User: How can a nanobody grip a mostly helical surface where small and oily side chains lie among histidines and charged groups? The target is a helix-turn-helix transcriptional regulator from Deinococcus, possibly just one domain of it.

Target sequence: MSVKRRSSALSIQEVQYLERLGAHIRALRQAHELGLDELADRAGLHRTHLWKIEKGQLNAGAISYVRLASQLGVAPGELFPAFPLPPDQAQREPS

Starting nanobody: DVQLVESGGGLVQPGGSLRLSCAASESIAGIPFLAWYRQGPGEQRELVAVILQGGSTIYADSVKGRFTISRDNAKNMVYLLMSNLRPEDTAVYYCNRGKKGPWGQGTQVTVSS

Predicted complex (target, then binder):
């Protein structure tokens, strides 16, 4: 029965959230002037995994984000946006 | 290209406060993030605080709880409010959008008894 086991597929809102979270990590990395390889090495991550995290294409385990926060000099909570995401002000139009 | 000009530095006693300003030549509303950095004598430039386009703020551990970054998109300004200043905060402070140099002249902050 196909409905007996649910896929772990992410909702559209969750995909967008991971994209925003990844953008925060990328912004911090770039603000620290760190290359992708350098941050990945420091955080004990494969370069490809970090690249996917920054693009929001990997739902990583919590410890991966803790390690990234530590290497980026911030508390883990500093990485995470609000959930659900606030509406984009530039795209928020009443109809 | 956005030009960023720092100001507001000065001499202050330990425990004092100072507000730095960063004036942008163009709109900052669409810039993904802006950041303050500092460089002490003979030291490497270090990240101090980041403010993202959505308004989220991120602080280095060394300044968390003492410094506040903010932005005013209408005035094209970014600010750094520094409180409870220590001699270790003595540095030239720079505003930038990450590795999109070149760096400006910066503004000197000196914390001395």

Expert: It has to cover nonpolar surface without stranding polar groups away from water or a partner. Every structure and every shift in binding described here comes from computation, with no measurement to confirm it. Numbering runs sequentially along each chain, not by an antibody scheme.

At the start, binder Phe33 in the CDR1 loop and framework residues Tyr37 and Leu47 gather around target Ala31. In CDR2, Leu52 and Ser56 meet target His24, and Ile58 meets target Leu28. Framework Asp61 forms a backbone hydrogen bond with target Gly73, and Lys64 a salt bridge with target Glu78.

User: What does Ile58→Ala do to the binder?

Expert: It is predicted to bind far worse. Alanine lacks most of the hydrocarbon that rests against target Leu28, and the variant has no reliable placement on the target. That lost packing is the likely cause.

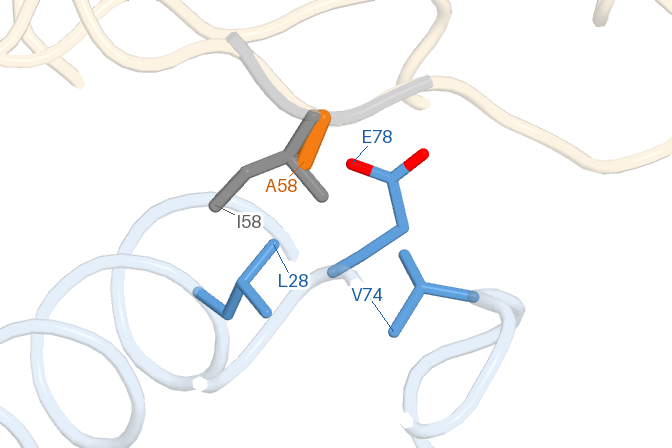
Ile58→Ala laid onto the earlier pose, with the old side chain gray, the new one orange, and target Leu28, Val74 and Glu78 blue. Each close-up shows one of several predicted models, with close polar atoms joined by dashes; the discussion ignores those that don't recur across predictions.

User: And Tyr59→Ile, next door in CDR2?

Expert: It is computed to be about neutral, so tyrosine stays. Both side chains only graze target Val74 and Glu78, which suggests little depends on them.

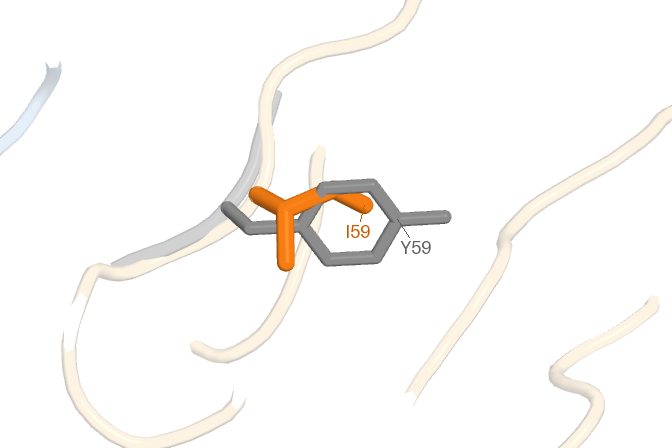
Tyr59→Ile, with no target residue near enough to be drawn.

User: What about Gly98→Leu in CDR3?

Expert: This change is expected to hurt greatly. Glycine just brushes target Gln30 and Ala31, and with leucine the binding arrangement becomes uncertain. There may be no room for a bulky side chain.

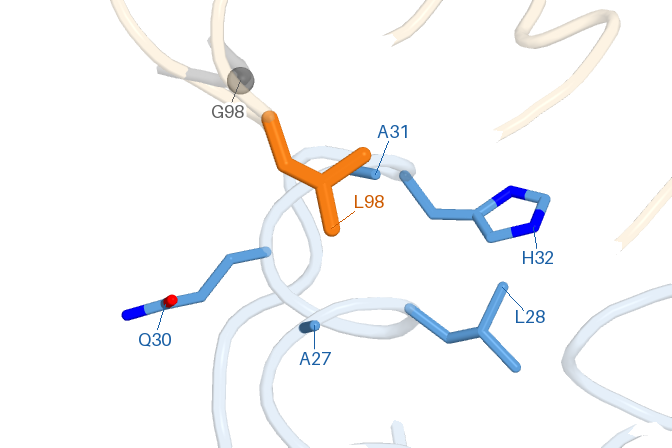
Gly98→Leu laid onto the earlier pose, near target Ala27, Gln30 and Ala31.

User: How does Tyr59→Met fare?

Expert: Predicted binding is about the same, and the change is not kept. Tyrosine's faint touch on target Val74 and Glu78 gives way to no lasting contact, again suggesting a peripheral position.

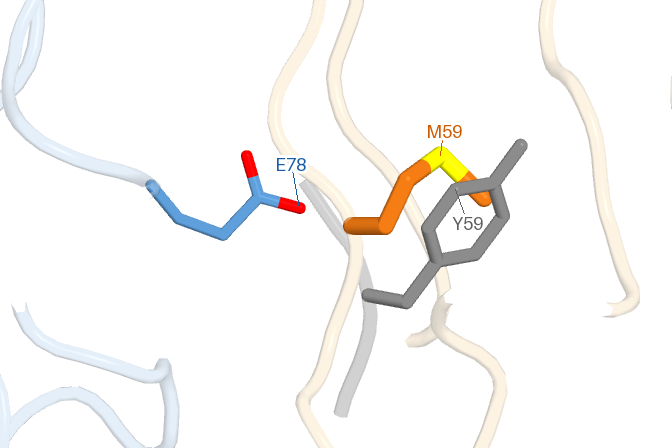
Tyr59→Met beside target Glu78.

User: What happens with Ile58→His?

Expert: It is roughly level by the score, so isoleucine stays. The binder shifts, and the ring keeps target Leu28 while reaching Val74 and Glu78. The cost of burying polar nitrogens may cancel the broader packing.

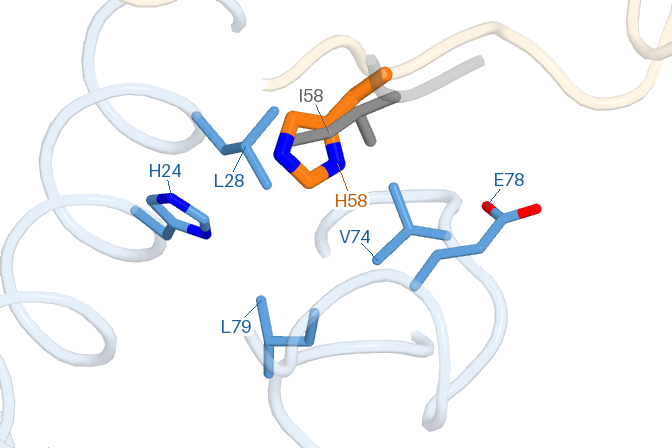
Ile58→His among target His24, Leu28, Val74 and Glu78.

User: And Ile58→Lys?

Expert: Lysine is computed to be strongly unfavorable. Isoleucine's contact with target Leu28 gives way to an ill-defined complex. Although target Glu78 is nearby, a flexible, charged chain probably suits this oily spot poorly.

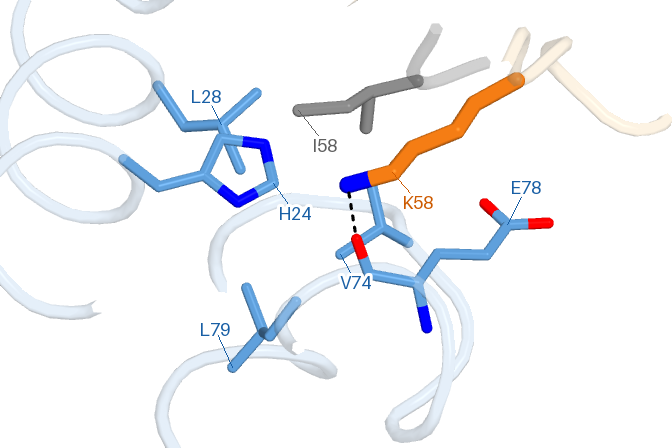
Ile58→Lys with target His24, Leu28, Val74 and Glu78.

User: What does the Ile58→Arg trial show?

Expert: It too is predicted to bind far worse, with no dependable binding geometry. Arginine's charged end is costly to strip of water, which may make it a poor substitute for isoleucine against target Leu28.

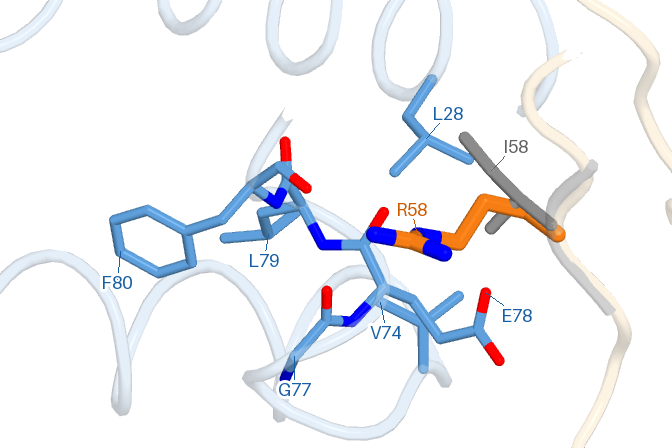
Ile58→Arg laid onto the earlier pose, near target Leu28, Val74 and Glu78.

User: What about Val50→Tyr in CDR2?

Expert: It is far inferior by the score. Valine lightly touches target Leu28 and Ala31, whereas the tyrosine variant cannot be placed with confidence. The large ring plausibly crowds the helix.

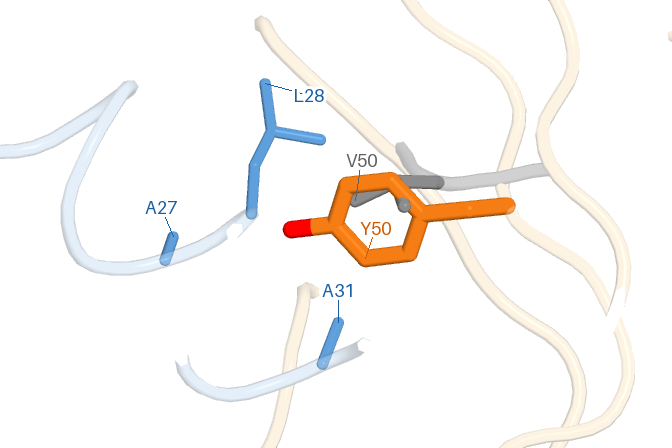
Val50→Tyr facing target Ala27, Leu28 and Ala31.

User: How does Ile58→Asn compare?

Expert: It is expected to hurt. Asparagine is close to isoleucine in size but offers target Leu28 an amide in place of hydrocarbon. Polarity is the likely problem, though the new contacts are uncertain.

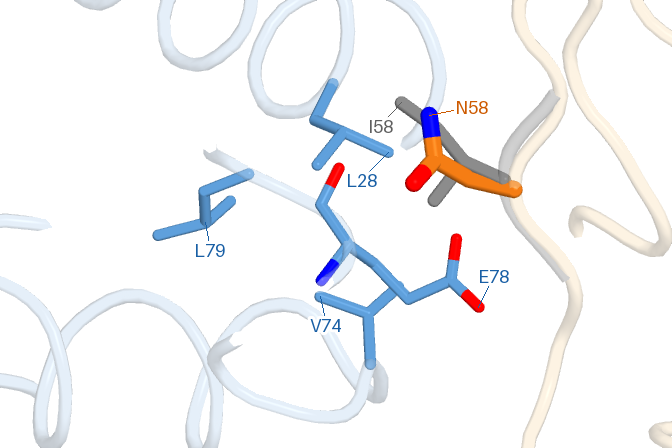
Ile58→Asn laid onto the earlier pose, beside target Leu28, Val74 and Glu78.

User: And Leu52→Asn?

Expert: It is predicted to bind worse, leaving the starting nanobody as the best design so far. Leucine leans on target His24, while the variant settles into no convincing position. The histidine ring seems to prefer a nonpolar neighbor here.

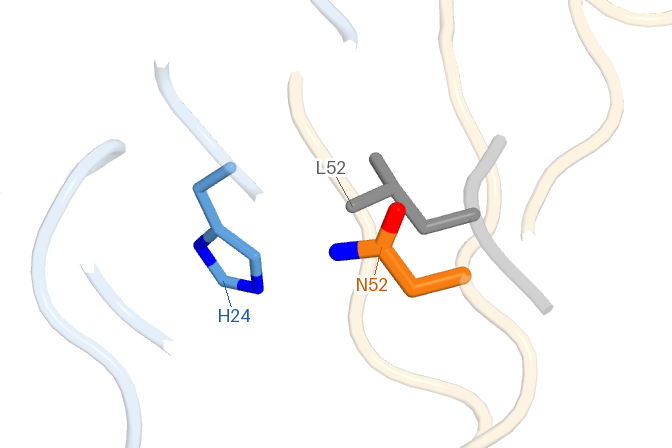
Leu52→Asn next to target His24.

User: What does Ile58→Phe do?

Expert: It is predicted to bind far better and becomes the best design so far. The binder shifts, and where isoleucine meets target Leu28, phenylalanine also reaches His24 and Glu78. A broad nonpolar ring probably offers histidine's reach without its burial cost.

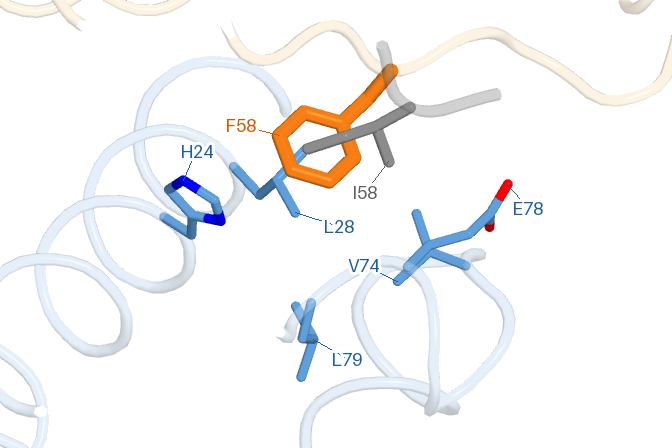
Ile58→Phe among target His24, Leu28, Val74 and Glu78.

User: With Phe58 in place, what about Gly54→Trp in CDR2?

Expert: It is expected to help, and it is carried forward. Glycine only skims target Gln89, whereas tryptophan lies against target Arg20 and Ala23. Adding a side chain appears to extend the interface along the helix.

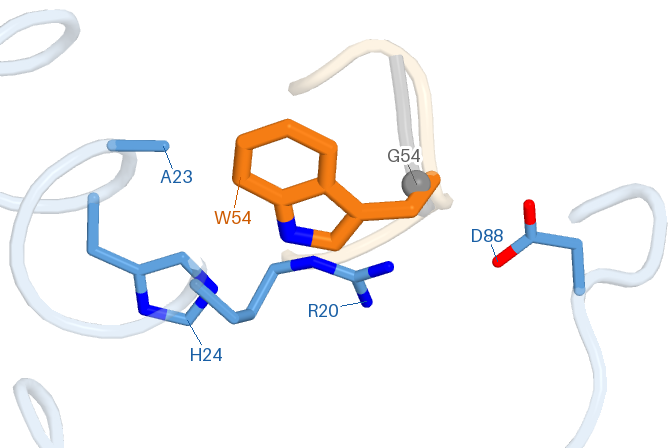
Gly54→Trp with target Arg20, Ala23, His24 and Asp88.

User: How does Phe33→Val fare?

Expert: It is computed to be strongly unfavorable, so phenylalanine stays. The ring spans target Ala27, Gln30 and Ala31, while valine meets Ala27 and Leu28 in a different binding arrangement. The small alanines probably leave a shallow surface that a ring covers better.

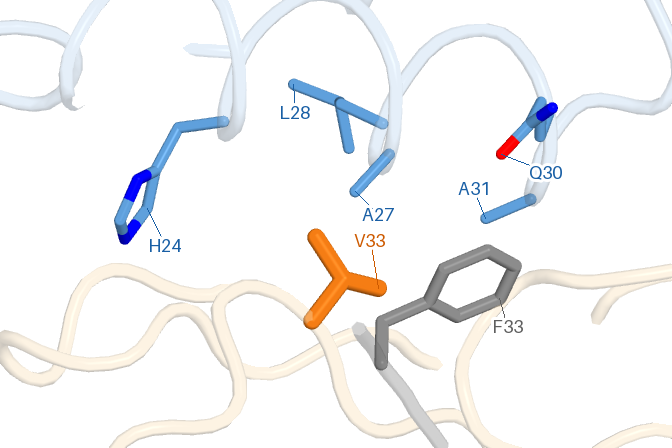
Phe33→Val near target Ala27, Leu28, Gln30 and Ala31.

User: And Phe58→Pro?

Expert: It is inferior by the score and is dropped. In the best design so far, Phe58 touches target His24, Leu28, Val74 and Glu78; proline keeps only Leu28 and Val74. The binder shifts, its Leu52 leaves target Ala27, and its Lys64 loses the salt bridge to target Glu78. Shorter reach and a constrained backbone may both contribute.

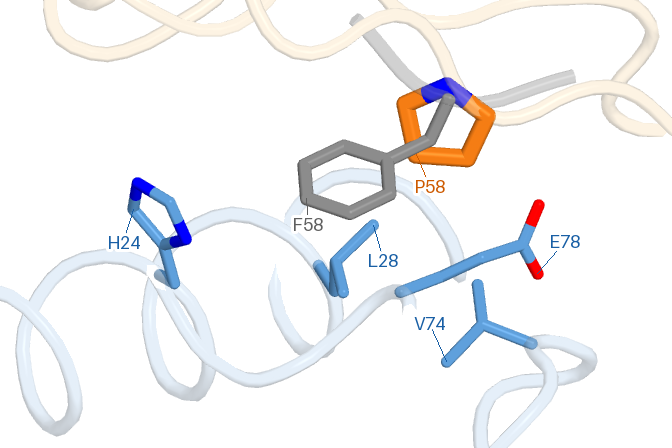
Phe58→Pro with target His24, Leu28, Val74 and Glu78.

User: What happens with Leu52→Val?

Expert: It is computed to be favorable and joins Phe58 and Trp54 in the best design so far. Valine keeps target His24 but gives up Ala27, and binder Val50 loses its packing against target Ala31 as the pose shifts. These lost contacts do not explain the gain, though a shorter nonpolar side chain may let its neighbors settle better.

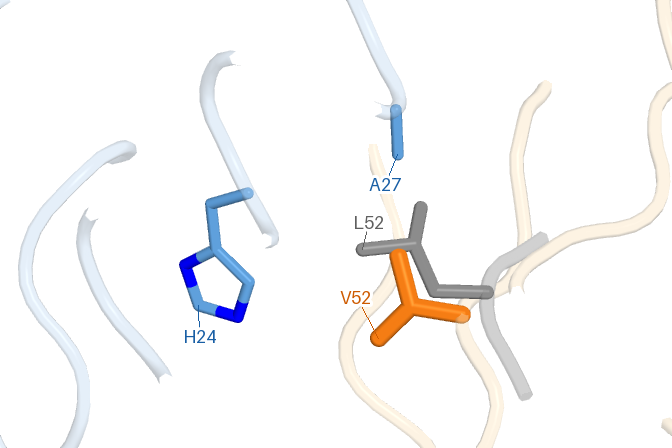
Leu52→Val beside target His24 and Ala27.

User: What about Trp54→Gln?

Expert: Predicted binding is essentially unchanged, and tryptophan stays. Tryptophan now covers target Arg20, Ala23 and His24 and hydrogen-bonds to His24, while glutamine, in a shifted pose, keeps only Arg20. Reaching Arg20 may therefore matter more than having an aromatic ring.

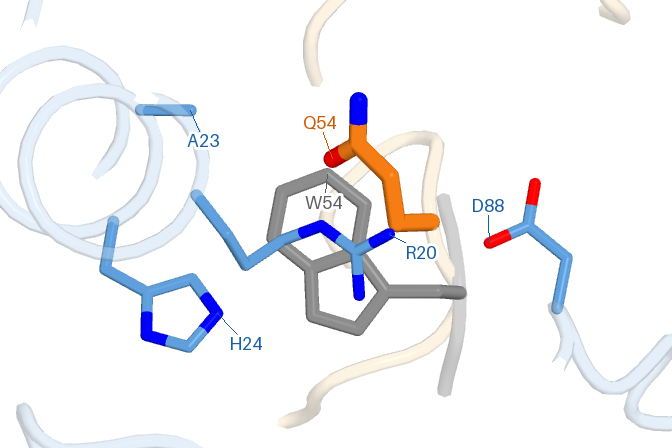
Trp54→Gln with target Arg20, Ala23, His24 and Asp88.

User: How does Phe58→Tyr compare?

Expert: It is predicted to bind worse and is not kept. Phenylalanine here rests on target His24 and Leu28. Tyrosine touches Leu28, Val74 and Glu78 and hydrogen-bonds to His24 and the Glu78 backbone, while binder Val50 regains target Ala31. However, binder Trp54 and Ser56 lose their hydrogen bonds to target His24, and Ser56 its packing there too. The added hydroxyl may compete for that histidine, disrupting more than it supplies.

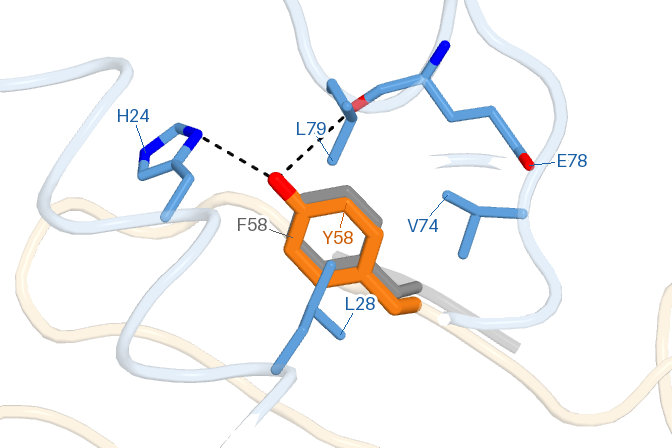
Phe58→Tyr among target His24, Leu28, Val74 and Glu78.

User: Which design comes out best overall?

Expert: The one carrying Leu52→Val + Gly54→Trp + Ile58→Phe, all in CDR2. It is predicted to bind far better than the start, and its interface is modelled with confidence.

Final sequence: DVQLVESGGGLVQPGGSLRLSCAASESIAGIPFLAWYRQGPGEQRELVAVIVQWGSTFYADSVKGRFTISRDNAKNMVYLLMSNLRPEDTAVYYCNRGKKGPWGQGTQVTVSS

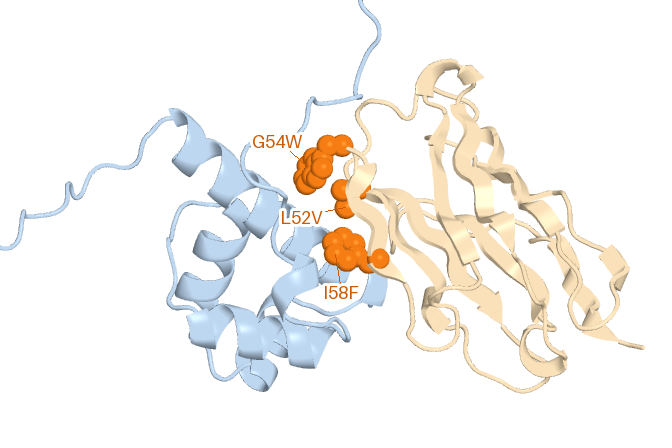
The whole final complex, with the target pale blue, the binder pale orange, and side chains that differ from the start as orange spheres.

User: What does this target want from a binder?

Expert: The predictions favor nonpolar rings at two binder positions: Phe58 against target His24 and Leu28, and Phe33 across target Ala27, Gln30 and Ala31. They also favor compact, nonpolar valine at 52 and a side chain at 54 that reaches target Arg20, with tryptophan and glutamine about equal.

In the final model, binder Trp54 and Ser56 hydrogen-bond to target His24, binder Tyr37 bonds to the backbone of target Ala31, and binder Leu47 covers target Ala31 and His32. Binder Lys64 pairs with target Glu78, and Lys99 lies against target Glu33. Of these binder residues, only Trp54 is probed by a trial.

The predictions argue against charge, alanine, asparagine, proline or an added hydroxyl at 58, asparagine at 52, valine at 33, and added bulk at 50 or 98. Position 59 appears to matter little. Extra contacts alone do not ensure better predicted binding, so each side chain is best judged together with its effect on its neighbors.